The target was a bacterial DUF5655 domain-containing protein.

Target sequence: MSFQAYLDTIREKTGLGPDDFRRIAAERGLTQHADILAWAKGELGLGHGHANAIAAVLKQAATGGPSSDDDKLAAHFSGNKAAWRTAFDALAADVTAFGGDVEFAPAQSYINLNRGKKKFGIVQIGVERMDVGIKLKGYDPGERLEAAGSWNTMVTHRVRVTAGAQVDKELLGWLRAAYDAA

Starting minibinder sequence: GEEELADMTEDDLLAEARALSDEALERRVNRYWEKVERGEIDLGPLSALFPAFLAALHEYMKRQAAAQ

The two are predicted to dock like this:
Amino acid sequence: MSFQAYLDTIREKTGLGPDDFRRIAAERGLTQHADILAWAKGELGLGHGHANAIAAVLKQAATGGPSSDDDKLAAHFSGNKAAWRTAFDALAADVTAFGGDVEFAPAQSYINLNRGKKKFGIVQIGVERMDVGIKLKGYDPGERLEAAGSWNTMVTHRVRVTAGAQVDKELLGWLRAAYDAA
Amino acid sequence: GEEELADMTEDDLLAEARALSDEALERRVNRYWEKVERGEIDLGPLSALFPAFLAALHEYMKRQAAAQ
């Protein structure tokens, strides 16, 4: 059954459409999935499938967060993580210089370092440190260039940056090697 | 692959959805919706396919509103 057919049935049964869902949810503070379903089932008399359709409409409306790469990137530095922005910018400037095919692609939990379509590293911003994941197949782990282990399966190694000064020639050298190998 | 989808940003997913024709976008929304109906995508907890569904649905709803 099409998604639109669910919305059409909801309108036939309740007189409500997507704008009404948003208005009522705002008025009643319906932000959690379970609260949305309870409202749709209890007050509107809808079945589970139609209640889920309302939940989907409300969840996609909330997809109005940051809409640009700059906004998505900025979100990684929210709150107590903001202190890492200067260190990240310094790293990014040097990595950008590796080549015109460098791309920073913010994901949900980390920032991808890509050469074209190929990932060569990641950056994860925490409160206490900046973790740099690096794709360096064949390199032996050491104290600073540690094995990624279970931390992230898309990279082979991790460097923990606990101060901005640690964005240095050694770290950039490993990132350069990963970029070249990508 | 699964890795690339898990790494895509919300903006990448929205841009992909914006590039679809009306017909392709509707088919995409309905394919995801069928997975929701079957319980393969849970709208409560986040899953690997959930952000892709929301991005497609967001663009679909935006086009429907513009056609009013």

All structures and effects on binding described here were computed, not measured.

The first step introduced P45Q and L46P into a binder loop, and predicted affinity rose. Neither position held a stable contact with the target before or after, although binder Glu10 gained a hydrogen bond to the backbone of target Gly64. Moving the proline may have acted indirectly, through the shape of the loop. This variant became the working design.

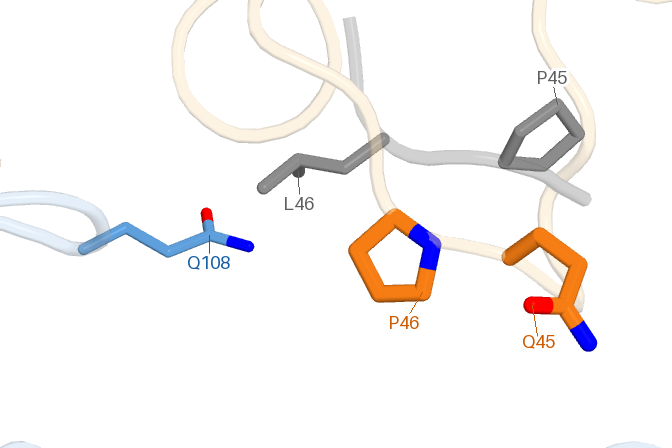
P45Q and L46P are shown near target Gln108, with old side chains in gray, new ones in orange and the target in blue. In every panel, a dashed line is a polar contact in that particular model; some don't hold up in repeat predictions, and the text doesn't count them.

Next, E16R and H58F left the modelled interaction essentially unchanged and were not kept. Binder position 16 stayed out of contact. In helix 4, Phe58 rested against target Gln60 and Thr63 without the histidine's hydrogen bonds, suggesting that packing could substitute for them.

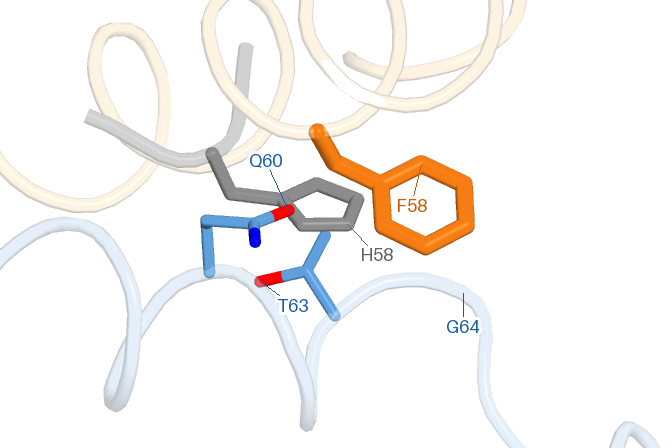
H58F is shown with target Gln60, Thr63 and Gly64.

The pair W33F and L57D was far inferior by the score and was discarded. Binder Trp33 had lain against target Phe3, Tyr6, Asn52 and Ala53, and binder Leu57 against Phe3, Ala56 and Gln60. The binder now adopted a different pose, in which both positions lost target Phe3 and Asp57 hydrogen-bonded to target Tyr6. A smaller ring and a charge probably suited this largely nonpolar patch poorly.

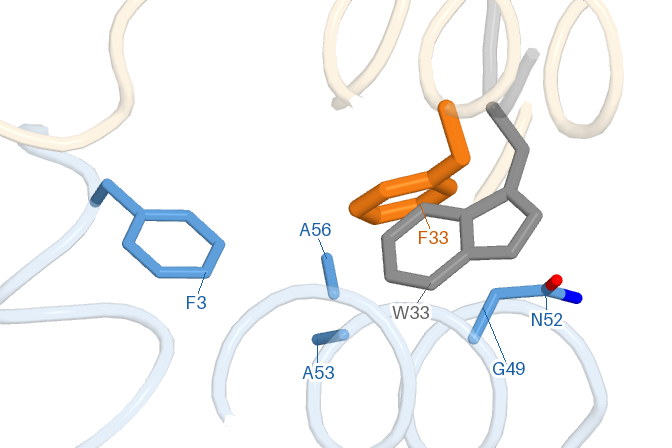
W33F is shown with target Phe3, Asn52, Ala53 and Ala56, the old binder overlaid on the new pose.

When W33F was combined with F53N, predicted affinity fell sharply, and the pair was dropped. The pose shifted, binder Phe33 lacked the tryptophan's contacts with target Tyr6 and Asn52, and position 53 lost its hold on target Ala56. Reduced aromatic surface was a plausible cause, though neither mutation was tested alone.

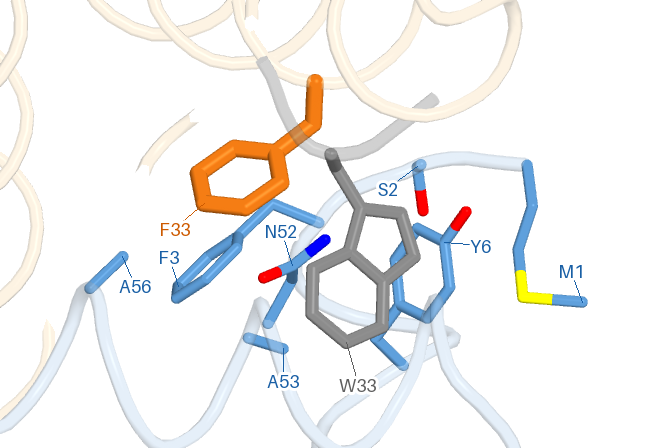
W33F appears among target Phe3, Tyr6, Asn52, Ala53 and Ala56.

V36Q with L43N had a negative predicted effect and was set aside. Binder position 36 only grazed target Asn52 in either form. In the loop, Leu43 had packed against target Asn52 and Ala56, whereas Asn43 hydrogen-bonded to target His33 and Asn52. These bonds apparently did not compensate for the lost nonpolar contact.

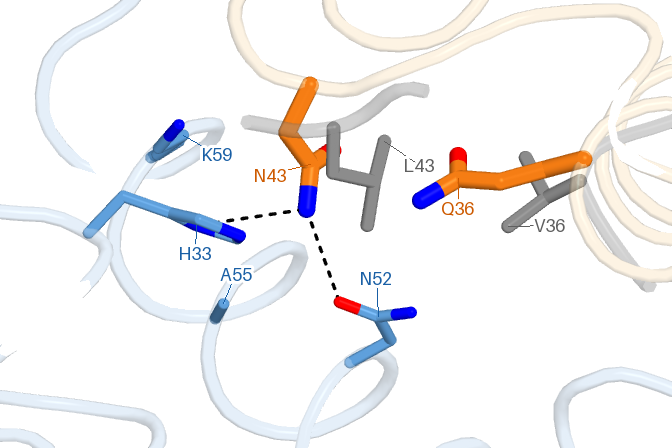
V36Q and L43N are shown with target His33 and Asn52, the old binder overlaid on the new pose.

The mutations F53W and Q64E were expected to reduce affinity greatly and were rejected. Binder Phe53 had sat against target Ala56, while Gln64 had brushed target Gln4. The variant could not be placed reliably, so its contacts offered no explanation, and crowding by the larger ring remained a conjecture.

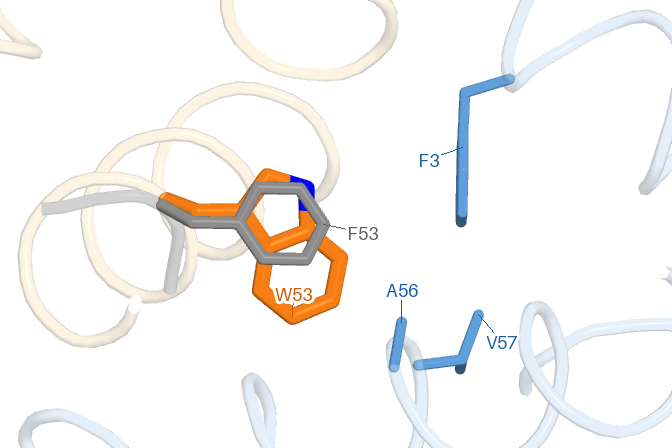
F53W is shown with target Phe3, Ala56 and Val57, the variant overlaid on the earlier pose.

With A6E and P51D, the modelled interaction became stronger. Binder Pro51 had only skimmed target Gln108, but Asp51 packed against target Tyr110 and hydrogen-bonded to it. In helix 1, the new Glu6 came just within reach of target Lys119, Lys135 and Thr153. The hydrogen bond, complementary charges and removal of a proline from helix 4 could all have contributed. Both mutations entered the working design.

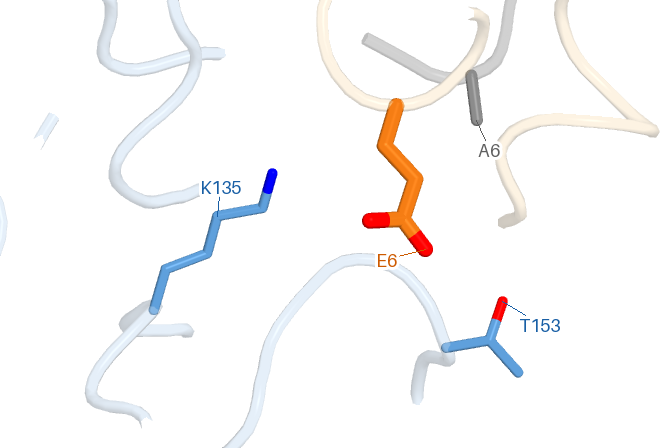
A6E is shown with target Lys135 and Thr153, the old binder overlaid on the new pose.

Predicted affinity fell with N30W and L43A, which were not retained. Binder Trp30 lay against target Met1, Ser2 and Tyr6 but lacked the asparagine's hydrogen bond to the Phe3 backbone. Binder Ala43 made a backbone hydrogen bond to target Lys59 while giving up Asn52 and Ala56. Either loss might have outweighed the gains.

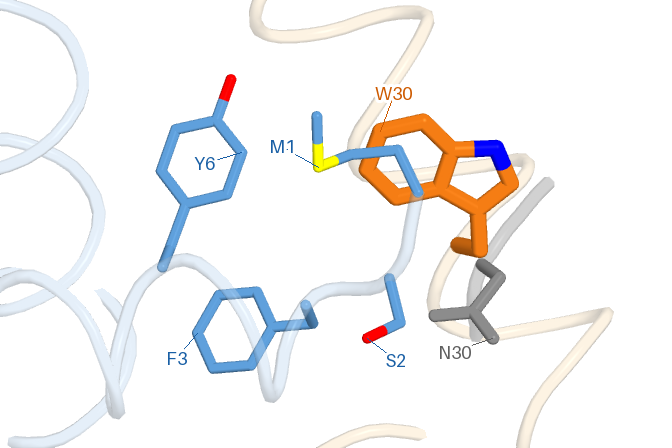
N30W is shown beside target Met1, Ser2, Phe3 and Tyr6.

The following step, N30E with M61W, had a strongly negative predicted effect and was abandoned. Binder Glu30 preserved the asparagine's contacts. Trp61 added target Phe3 and Leu7 to the methionine's partners, Pro18, Val57 and Gln60, but binder Tyr60 lost its hydrogen bond to target Gln4. The added bulk may have disturbed helix 4, or the new charge may have been costly to bury.

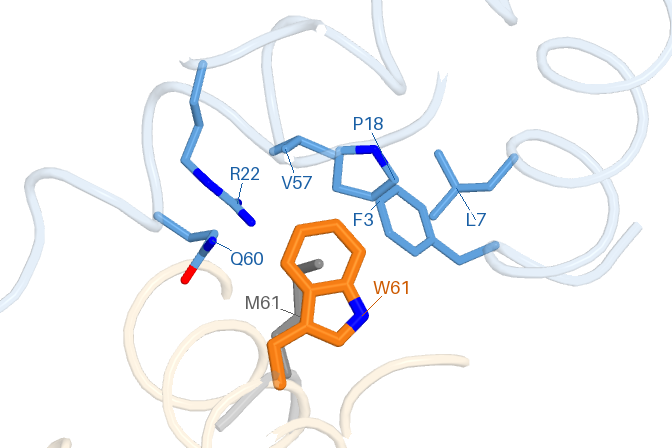
M61W is shown with target Phe3, Leu7, Pro18, Val57 and Gln60, the old binder overlaid on the new pose.

D12E and E37V were about neutral by the score, so the working design stood. Binder position 12 formed no lasting contact. Val37 scarcely reached target Tyr6 and could not reproduce the glutamate's hydrogen bond to it, which suggested that this bond contributed little.

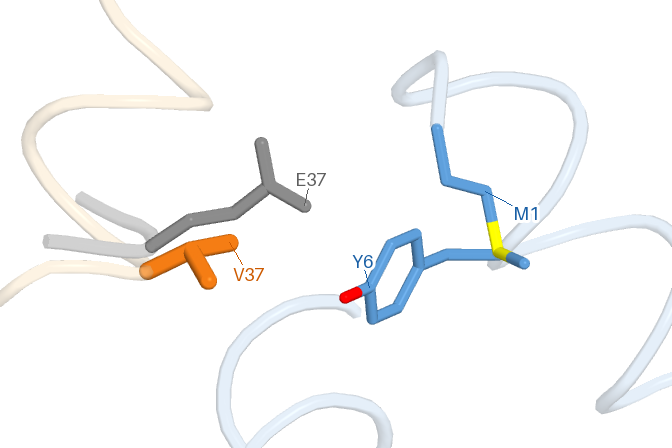
E37V is shown with target Met1 and Tyr6.

Pairing E37V with Q45E also left predicted affinity level, and neither was adopted. Besides the hydrogen bond to target Tyr6, the binder lost a light contact between Gln45 and target Trp151, the salt bridge from Asp7 to target Lys135, and the packing of Pro46 against target Tyr110. These contacts appeared dispensable.

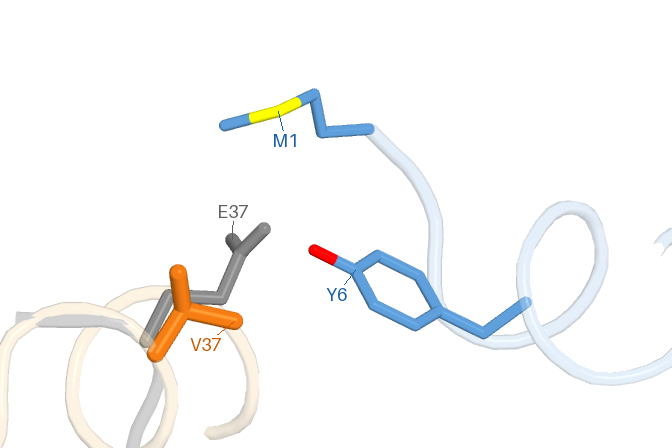
E37V appears beside target Met1 and Tyr6.

P46H and F50K made no appreciable difference to the modelled interaction and were not carried forward. Binder His46 kept target Tyr110, reached Asn152, and formed hydrogen bonds with Gln124 and, backbone to backbone, Thr153. Binder Lys50, however, placed a positive charge near target Lys59, where the phenylalanine had packed. Gain and repulsion may have cancelled.

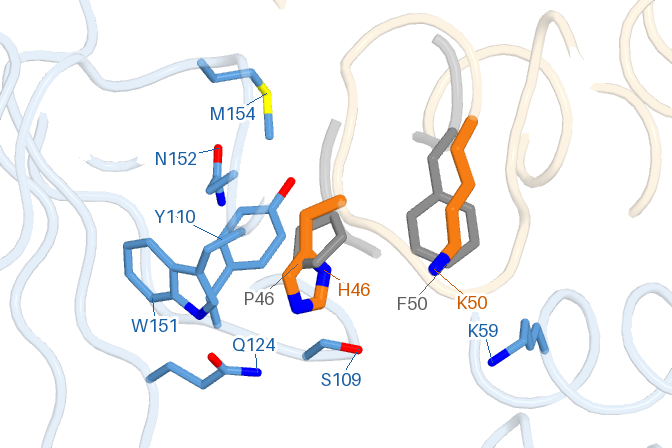
P46H and F50K are shown with target Lys59, Tyr110, Gln124 and Asn152.

After Q45H and L57N, predicted affinity dropped steeply, and the variant was discarded. Binder His45 brushed target Trp151 much as the glutamine had. Asn57 retained target Phe3 but lost Ala56 and Gln60. Together with the earlier aspartate variant, this pointed to a need for a hydrophobic side chain at binder position 57.

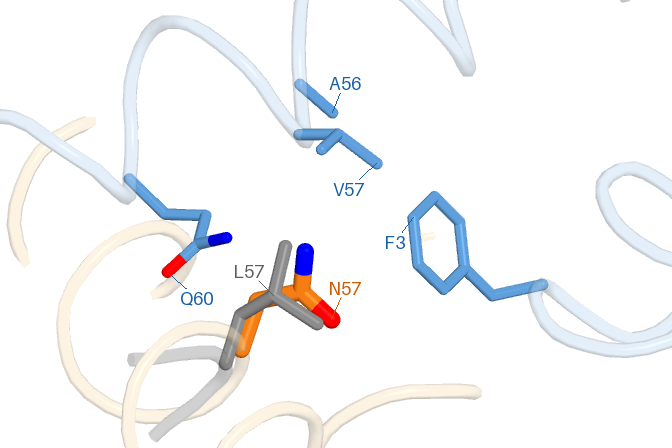
L57N is shown with target Phe3, Ala56, Val57 and Gln60.

The combination of W33Q and D51V was inferior by the score and was not kept. Binder Gln33 held target Phe3 and Tyr6 but not Asn52 or Ala53. Val51 exchanged the hydrogen bond and packing with target Tyr110 for contact with Met154. Loss of the broad indole ring, of the hydrogen bond, or of both could explain the result.

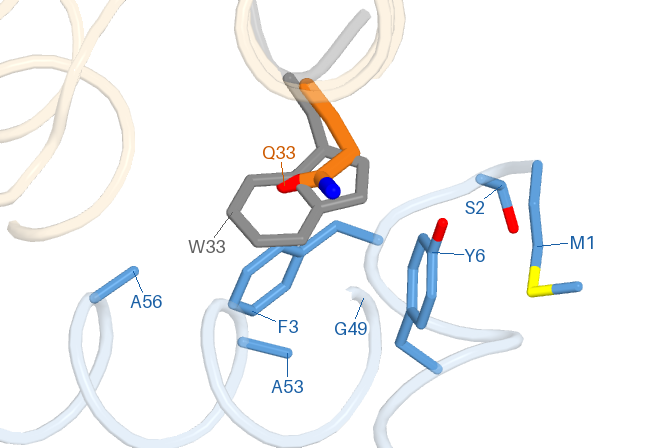
W33Q appears with target Phe3, Tyr6, Ala53 and Ala56.

The predicted effect of D12E with F50L was negligible, leaving the working design in place. Binder Glu12 and Leu50 made only glancing contacts with target Lys117 and Ser109, respectively. The phenylalanine's packing against target Lys59 was either minor or offset by gains such as a salt bridge from binder Asp11 to target Lys72.

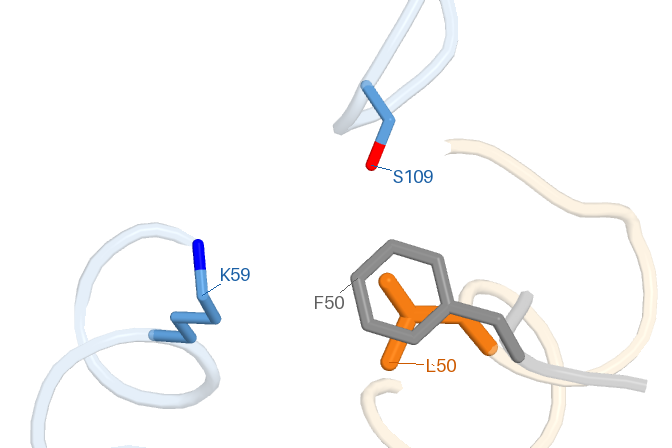
F50L is shown with target Lys59 and Ser109.

L14F and Q45E were expected to leave affinity much the same and were not taken up. In helix 2, Phe14 engaged target Thr63 less than the leucine had, and in the loop, Glu45 no longer brushed target Trp151. Neither contact seemed critical, although new packing elsewhere, including binder Met61 against target Leu7, may have compensated.

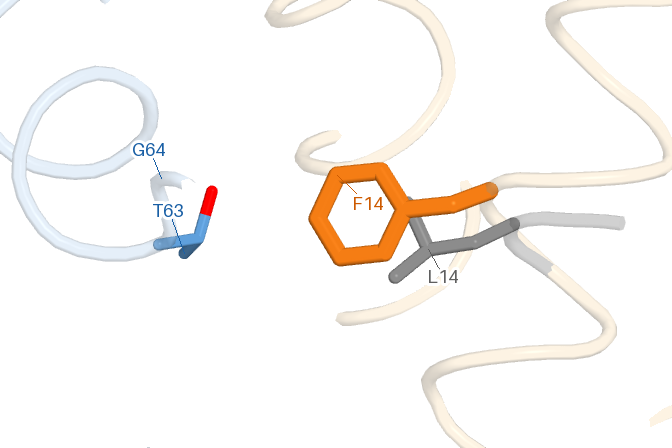
L14F is shown beside target Thr63 and Gly64.

With L43Y and L54N, the modelled interaction weakened, and both were rejected. Binder Tyr43 contacted target His33, Ala55 and Ala56 but left Asn52. Binder Asn54 hydrogen-bonded to target Gln60, Thr63 and Gln108 while losing the leucine's contact with Lys59. Polar groups must shed water to form such bonds, which may have limited their value.

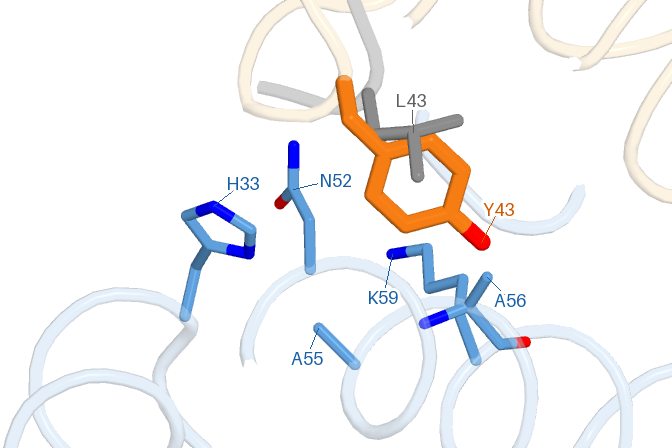
L43Y is shown with target His33, Asn52, Ala55 and Ala56.

E10G and E37R produced little change in predicted affinity and were not adopted. Binder Gly10 lost target Thr63 and the salt bridge to Lys72, which paired with binder Asp11 instead. Arg37 packed against and hydrogen-bonded to target Tyr6 as the glutamate had, suggesting that charge mattered little there.

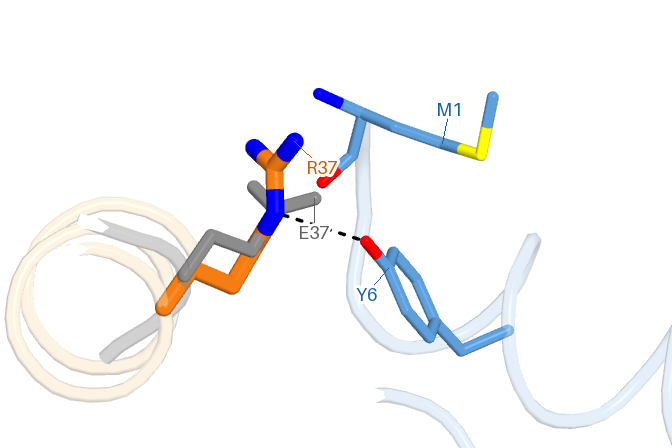
E37R is shown with target Met1 and Tyr6.

The best design overall carried A6E, P45Q, L46P and P51D, and was far superior to the starting design by the score.

Final sequence: GEEELEDMTEDDLLAEARALSDEALERRVNRYWEKVERGEIDLGQPSALFDAFLAALHEYMKRQAAAQ

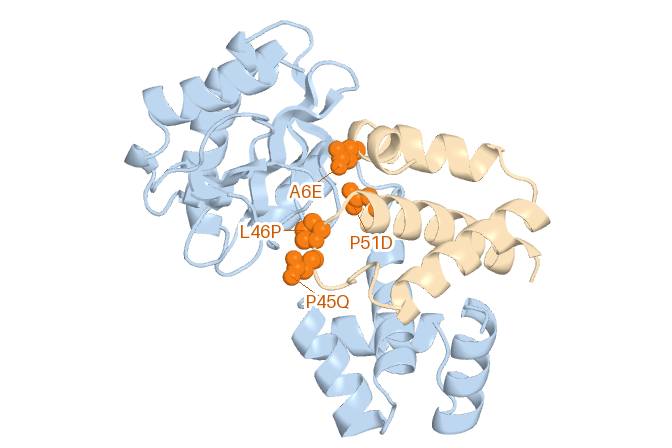
The final complex is shown with the target in pale blue, the binder in pale orange and the side chains that differ from the start as orange spheres.

The predictions favored a binder that covered the target's helical surface around Phe3, Asn52, Ala56 and Gln60 with well-fitted hydrophobic side chains: Trp33, Leu43, Phe53, Leu54, Leu57 and Met61. Every variant that altered one of these was inferior by the score, although paired mutations left individual contributions uncertain. Around this core, the favored binder had Asn30 bonded to the backbone of target Phe3, Asp51 bonded to target Tyr110, an acidic residue at position 6 near the target's lysines, and its loop proline at position 46 rather than 45.

Binder positions 10, 12, 14, 16, 37, 50 and 58 tolerated the substitutions tried. The predictions argued against shrinking Trp33, enlarging Phe53 or Met61 to tryptophan, and making the core positions polar, even where doing so added hydrogen bonds.